Engineer: A tryptophan in one of the target's strands pairs its backbone with a strand of the binder. That target is an antirestriction protein from Alphaproteobacteria, and the binder is a 94-residue minibinder.

Target: MEFLPKLFGTSLTIIGENSVYTFMEQLCSDYNGGFWQFFETDDGALYMAPDGPARMKLAWDGNGFEGEMSNDAAGIIATLFALSHMSMAFRGADQLAEHYHRLLDFAAEHEDSRMIFAAID

Starting binder: SAELYHPPDSELSPEEREIRRAQRRFFRFLGAHAASDDPEVWREIFEGLQELLDLLQRKAARGNPMAAEIAARVRELAPTLRAFMERRAEERAQ

Predicted complex (target, then binder):
Amino acid sequence: MEFLPKLFGTSLTIIGENSVYTFMEQLCSDYNGGFWQFFETDDGALYMAPDGPARMKLAWDGNGFEGEMSNDAAGIIATLFALSHMSMAFRGADQLAEHYHRLLDFAAEHEDSRMIFAAID
Amino acid sequence: SAELYHPPDSELSPEEREIRRAQRRFFRFLGAHAASDDPEVWREIFEGLQELLDLLQRKAARGNPMAAEIAARVRELAPTLRAFMERRAEERAQ
């Protein structure tokens, strides 16, 4: 199965892709498109992340978060925002909440865990 | 691992930037409001989807291949959104 259908479900792939871009645009004022890589962890967490720059500044007006982190952590944050928002909107798509929680478990072990959890608080 | 490219606005033609603005507007509105139970909000979502499709169809008719490709993907959204709207209405009735 292709990555985006695996992450968001076949019927929600275009919504998911655009949600990730939209949240990254809102989170990162310096974001101006670019390449994104797909990741599947050993425990089956799924996320996508921008290929650079290696350090990114994110801010979220909703909770007052501001921080600097790796591009990998920024990608995890954008993916968590998309999954969380979509799981609330598309309640019958139970895989979204499952993927959200699996990615949270991975994020808890991440080098930038403190930044990730501060961003999504 | 596979990769995906999200072109910067500066790399887009004027027509492609118009498409990008319309996509951005629709998906931001959808993302901000898709959790709503308000029928008026969902009417606005479907109207926004139709406006996006109309723009893409006009651009595709003028020979824009990007518009034609995006139109095909977006056309499939309406049944999906309607199904989720109906599920939310059923949940409210229960």

Analyst: That tryptophan is target W36. Beside it, the binder's first and third helices lie against the target's helices. All structures and binding outcomes here are computed by a prediction model, not measured.

Engineer: The first mutant is L30Q+R88Y. Binder L30, in the first helix, rests on target I15, while R88, in the third, hydrogen-bonds to the backbone of target M88 and A89.

Analyst: Computed binding goes down sharply. The binder shifts, Q30 only grazes target H85 and A89, and Y88 finds no lasting partner. Losing either the hydrophobic contact or the hydrogen bonds could be responsible.

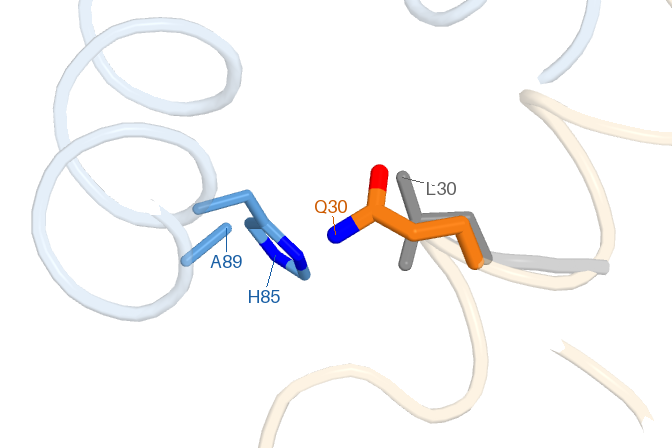
L30Q near target H85 and A89, with the old binder laid onto the new pose, the old side chain gray, the new one orange and target residues blue. The close-ups each come from a single predicted structure, whose polar contacts are dashed; the discussion ignores those that don't recur across predictions.

Engineer: What about L30E+R73Y? Binder R73, in the third helix, lies against target I14 and forms a salt bridge with target E17.

Analyst: The calculation disfavors it, and the binder moves. Y73 touches target S11 and I14 but cannot form the salt bridge, and E30 has left target I15. Either loss may contribute.

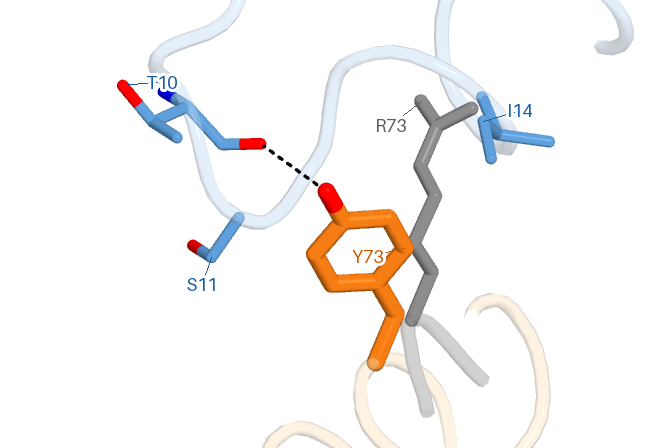
R73Y with target T10, S11 and I14, the old binder laid onto the new pose.

Engineer: And H6L+F27T? Binder H6, in a loop, touches target Y21, Y31 and G33 and hydrogen-bonds to Y31. Binder F27, in the first helix, covers target I14, I15 and N18.

Analyst: The modelled interaction gets weaker. L6 keeps target Y21 and a backbone bond to target G34, but loses the bond to Y31. T27 reaches target N18 and S19 and neither isoleucine. Both rings plausibly matter, though this mutant cannot separate them.

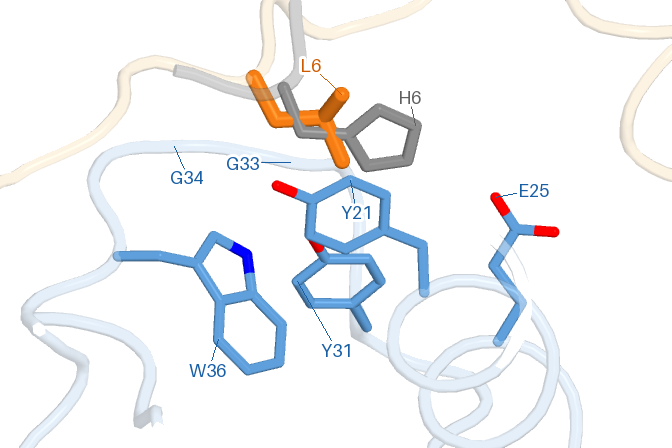
H6L among target Y21, E25, Y31, G33, G34 and W36.

Engineer: Take Y5H+L30P. Binder Y5, in the strand, sits on target G34 and F35, and L30 on target I15.

Analyst: That is predicted to destabilize the complex severely. H5 retains the tyrosine's contacts, but P30 leaves target I15 and the binder is displaced. Proline is the likelier cause, since it also disrupts helical hydrogen bonding.

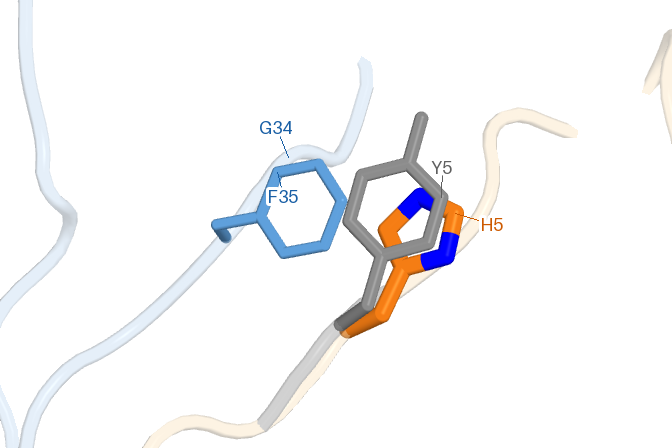
Y5H beside target G34 and F35.

Engineer: What does E3V do? Binder E3, in the strand, leans on target F35 and hydrogen-bonds to target Q37.

Analyst: Computed binding stays about level. V3 merely brushes the target strand from F35 to F38, so the glutamate's contacts appear dispensable.

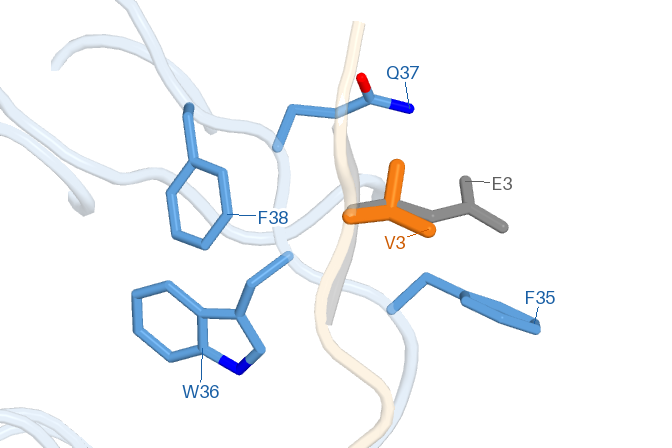
E3V alongside target F35, W36, Q37 and F38.

Engineer: And Y5R, replacing the tyrosine that lies on target G34 and F35?

Analyst: The calculation shows no real preference. R5 forms a salt bridge with target E17 and touches target Y21, W36 and F38, while binder L4 loses E17. The strand seems to slide, trading one set of contacts for another.

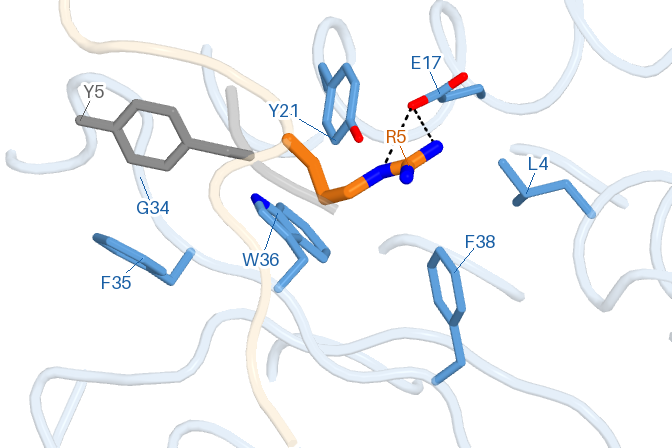
Y5R with target L4, E17, Y21, G34, F35, W36 and F38.

Engineer: How does L30K fare alone, in place of the leucine on target I15?

Analyst: The modelled interaction gets much weaker. The binder shifts, K30 makes only a backbone hydrogen bond to target H85, and binder L77 and F84 lose target I14 and L12, respectively. This isolates position 30, and suggests that its hydrophobic fit against I15 helps seat both helices.

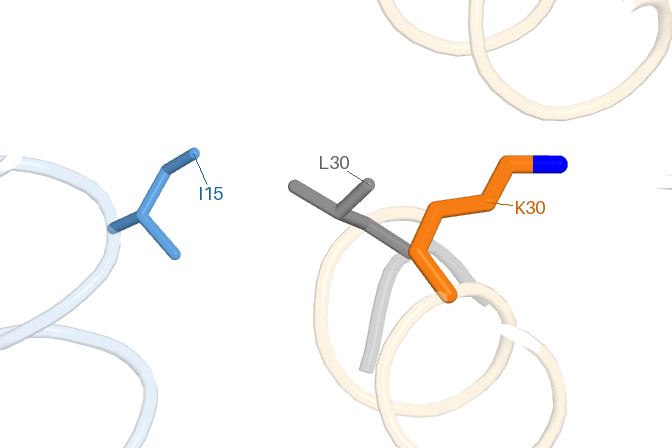
L30K and target I15.

Engineer: What about R87E? That arginine, in the binder's third helix, touches target G92.

Analyst: Computed binding hardly moves. E87 barely reaches G92, and the tolerance for a reversed charge suggests a peripheral position.

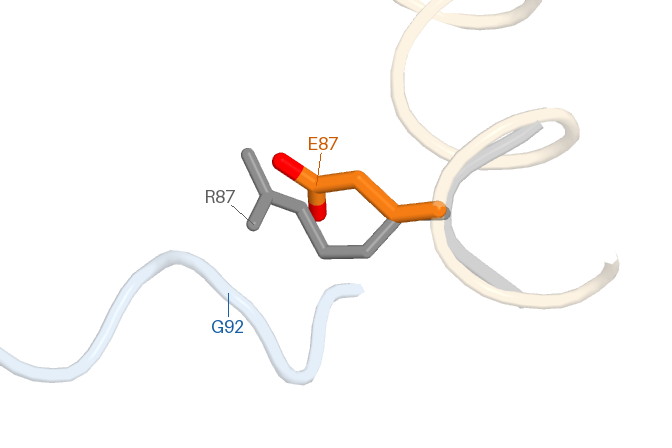
R87E near target G92.

Engineer: And T80A, in the same helix, where threonine meets target S11?

Analyst: The modelled interaction is essentially unchanged. A80 only skims S11, so that small contact probably contributes little.

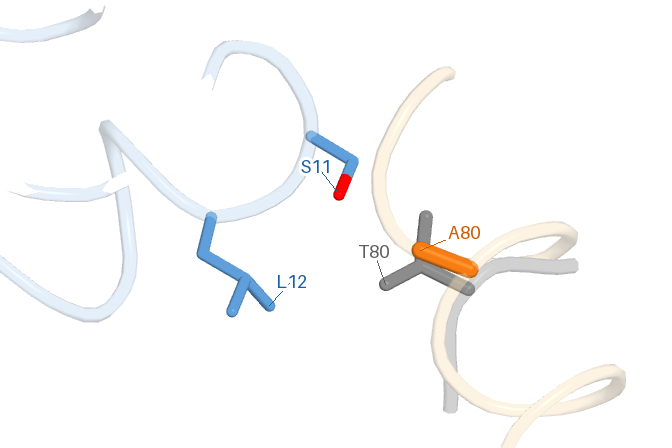
T80A near target S11 and L12.

Engineer: Consider E3G+S10E. Binder E3 contacts target F35 and Q37, while S10, in a binder loop, has no consistent partner.

Analyst: This mutant is favored by the calculation and becomes the working design. E10 hydrogen-bonds to target N32, G3 barely contacts the target strand, and binder L4 now reaches target L4. The new bond may help, or glycine may let the strand settle, but neither change appears alone.

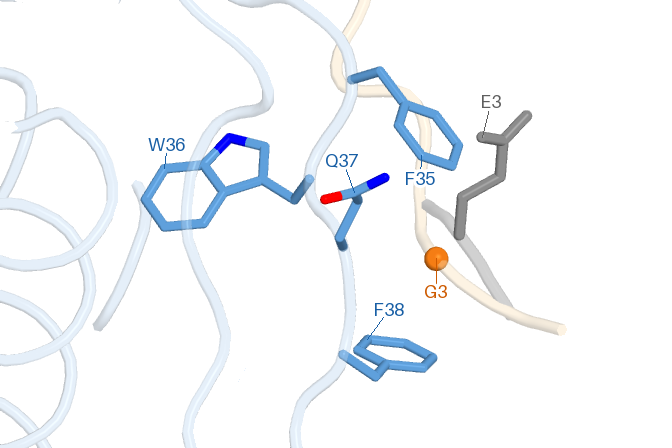
E3G alongside target F35, W36, Q37 and F38.

Engineer: On that background, what about L4F+L30S? Binder L4 nestles against target L4, E17 and F38 and pairs its backbone with target W36. Binder L30 still meets target I15.

Analyst: Computed binding goes down steeply. F4 keeps the backbone pairing and touches target Y21, W36 and F38, whereas S30 holds nothing steadily. That fits the earlier losses at position 30, although the phenylalanine may share the blame.

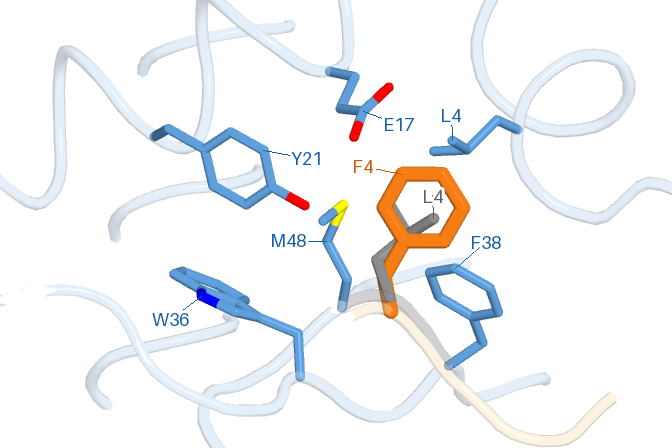
L4F among target L4, E17, Y21, W36, F38 and M48.

Engineer: And G31D? This glycine, in the binder's first helix, scarcely touches target H85 in the working design.

Analyst: It is predicted to stabilize the complex, and it joins E3G+S10E in the working design. D31 hydrogen-bonds to target S19 and T22 and sits against S19 and F23. It probably fills space that glycine leaves empty, with two target hydroxyls to satisfy its carboxylate.

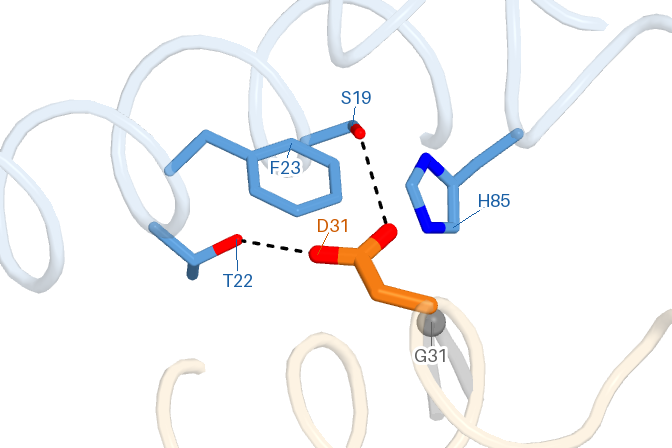
G31D with target S19, T22, F23 and H85.

Engineer: What happens with D31M, replacing the aspartate bonded to target S19 and T22?

Analyst: Computed binding is about the same, so aspartate stays. M31 lacks those hydrogen bonds but lies against target S19, F23, M86 and F90. Hydrophobic contact seems to compensate, implying that this space can be filled in either way.

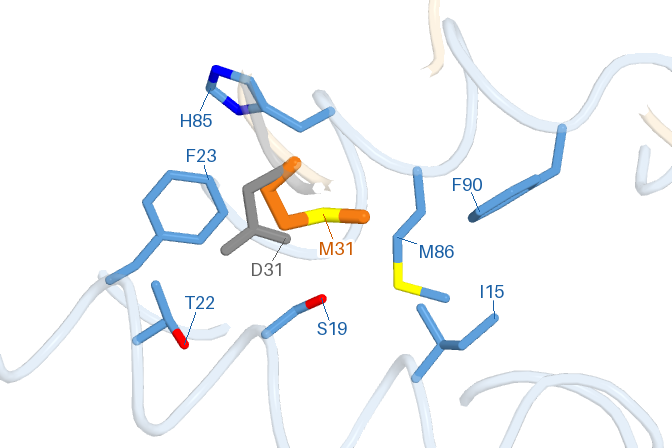
D31M amid target I15, S19, T22, F23, H85, M86 and F90.

Engineer: And E86R, at a position in the binder's third helix with no steady target contact?

Analyst: The calculation is indifferent. R86 has no partner on the target either, which probably explains why its charge matters little.

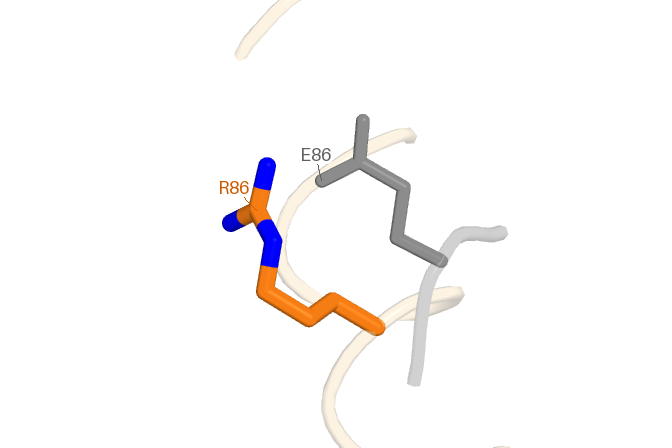
E86R, with no target residue close enough to be drawn.

Engineer: Take A34G+A35D, in the loop after the binder's first helix. A34 touches target F90, and A35 touches target M88 and A89.

Analyst: The modelled interaction holds roughly steady. G34 just brushes target A89, and D35 keeps target M88. The alanines' lost contacts appear to be minor.

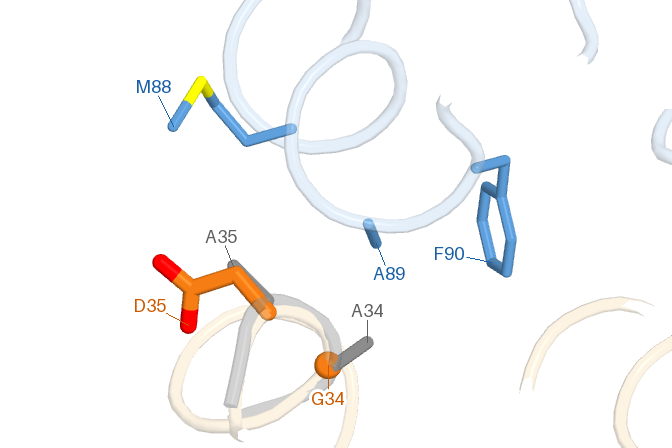
A34G+A35D beside target M88, A89 and F90.

Engineer: What about D31N+A35W? Binder D31 bonds to target S19 and T22, and A35 rests on target M88 and A89.

Analyst: This pair is predicted to destabilize the complex. N31 keeps target S19 and F23 but loses the bond to T22, and W35 makes only glancing contact with M88 and A89. Tryptophan may be too bulky to settle there, or asparagine may lose a bond without methionine's compensating contacts.

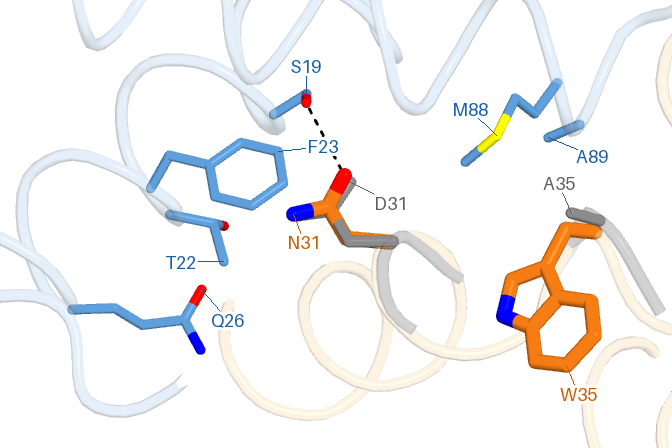
D31N+A35W with target S19, T22, F23, Q26, M88 and A89.

Engineer: And F27A+E91A? Binder F27 covers target I14, I15 and N18, and binder E91, in the third helix, forms a salt bridge with target R91.

Analyst: Computed binding goes down. A27 touches target N18 and T22 but neither isoleucine, and the salt bridge is gone. As with F27T, uncovering the isoleucines is a plausible cost, but again a second change prevents a firm attribution.

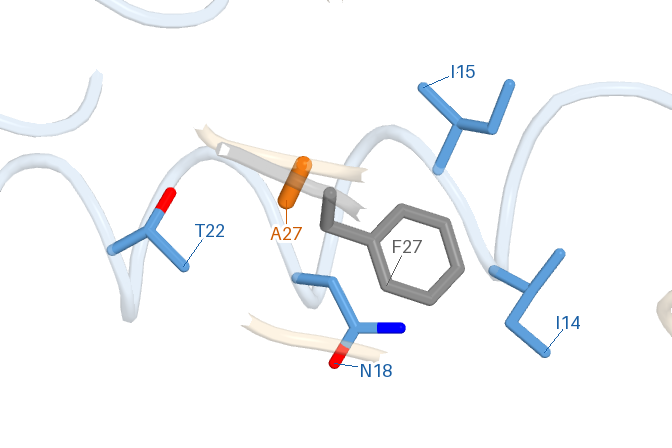
F27A with target I14, I15, N18 and T22.

Engineer: What does D37Q do? That aspartate, in a binder loop, barely reaches target R91.

Analyst: It is disfavored by the calculation. Q37 is just as marginal against R91, and binder D31 loses contact with target F23. A longer-range attraction to the arginine may be lost, but the contacts do not really explain the result.

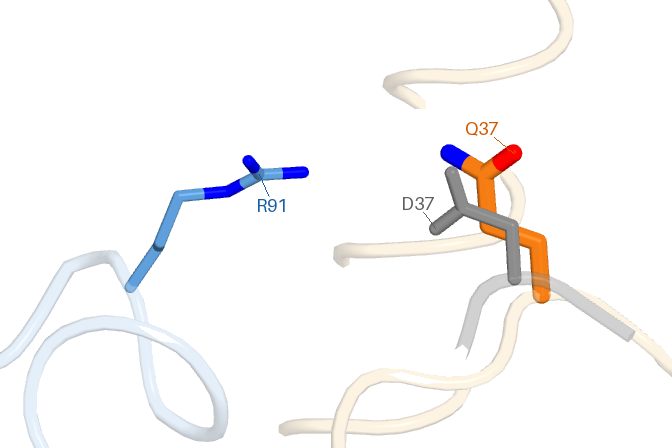
D37Q near target R91.

Engineer: Which design comes out best overall?

Analyst: The one carrying E3G+S10E+G31D. The calculation favors it strongly over the start, and its predicted interface is confident, although the bond from binder E10 to target N32 is not among its steady contacts.

Final binder: SAGLYHPPDEELSPEEREIRRAQRRFFRFLDAHAASDDPEVWREIFEGLQELLDLLQRKAARGNPMAAEIAARVRELAPTLRAFMERRAEERAQ

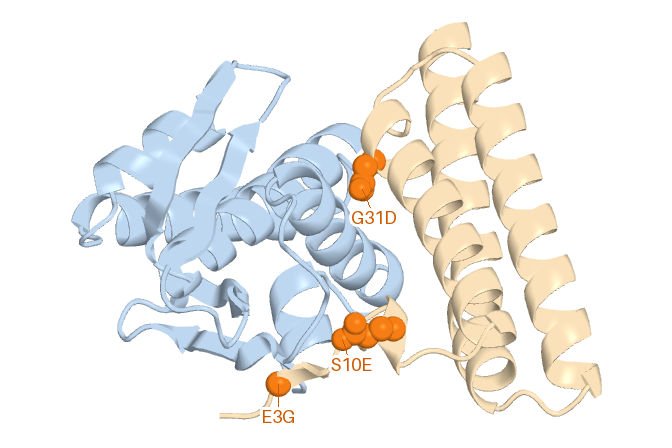
The whole final complex, with the target pale blue, the binder pale orange and the side chains that differ from the start as orange spheres.

Engineer: So what does this target want from a binder?

Analyst: The predictions favor hydrophobic cover for target I14 and I15, supplied by binder L30, F27 and L77. The evidence is firmest for leucine at 30, since every mutant that puts a polar residue or proline there is disfavored. Binder position 31 does better with a side chain than with glycine, either aspartate bonding to target S19 and T22 or methionine reaching target F23, M86 and F90.

The favored designs also pair binder L4 and H6 with the backbone of target W36 and G34, with the histidine bonding to target Y31. They match charges, with binder R24 and R28 at target E25, binder R73 at target E17 and binder E91 at target R91, though no mutant tests these alone. Binder positions 3, 5, 80, 86 and 87 tolerate the changes tried. The predictions argue against replacing L30 or putting glutamine at 37 and, less certainly, against shrinking F27 or putting tryptophan at 35.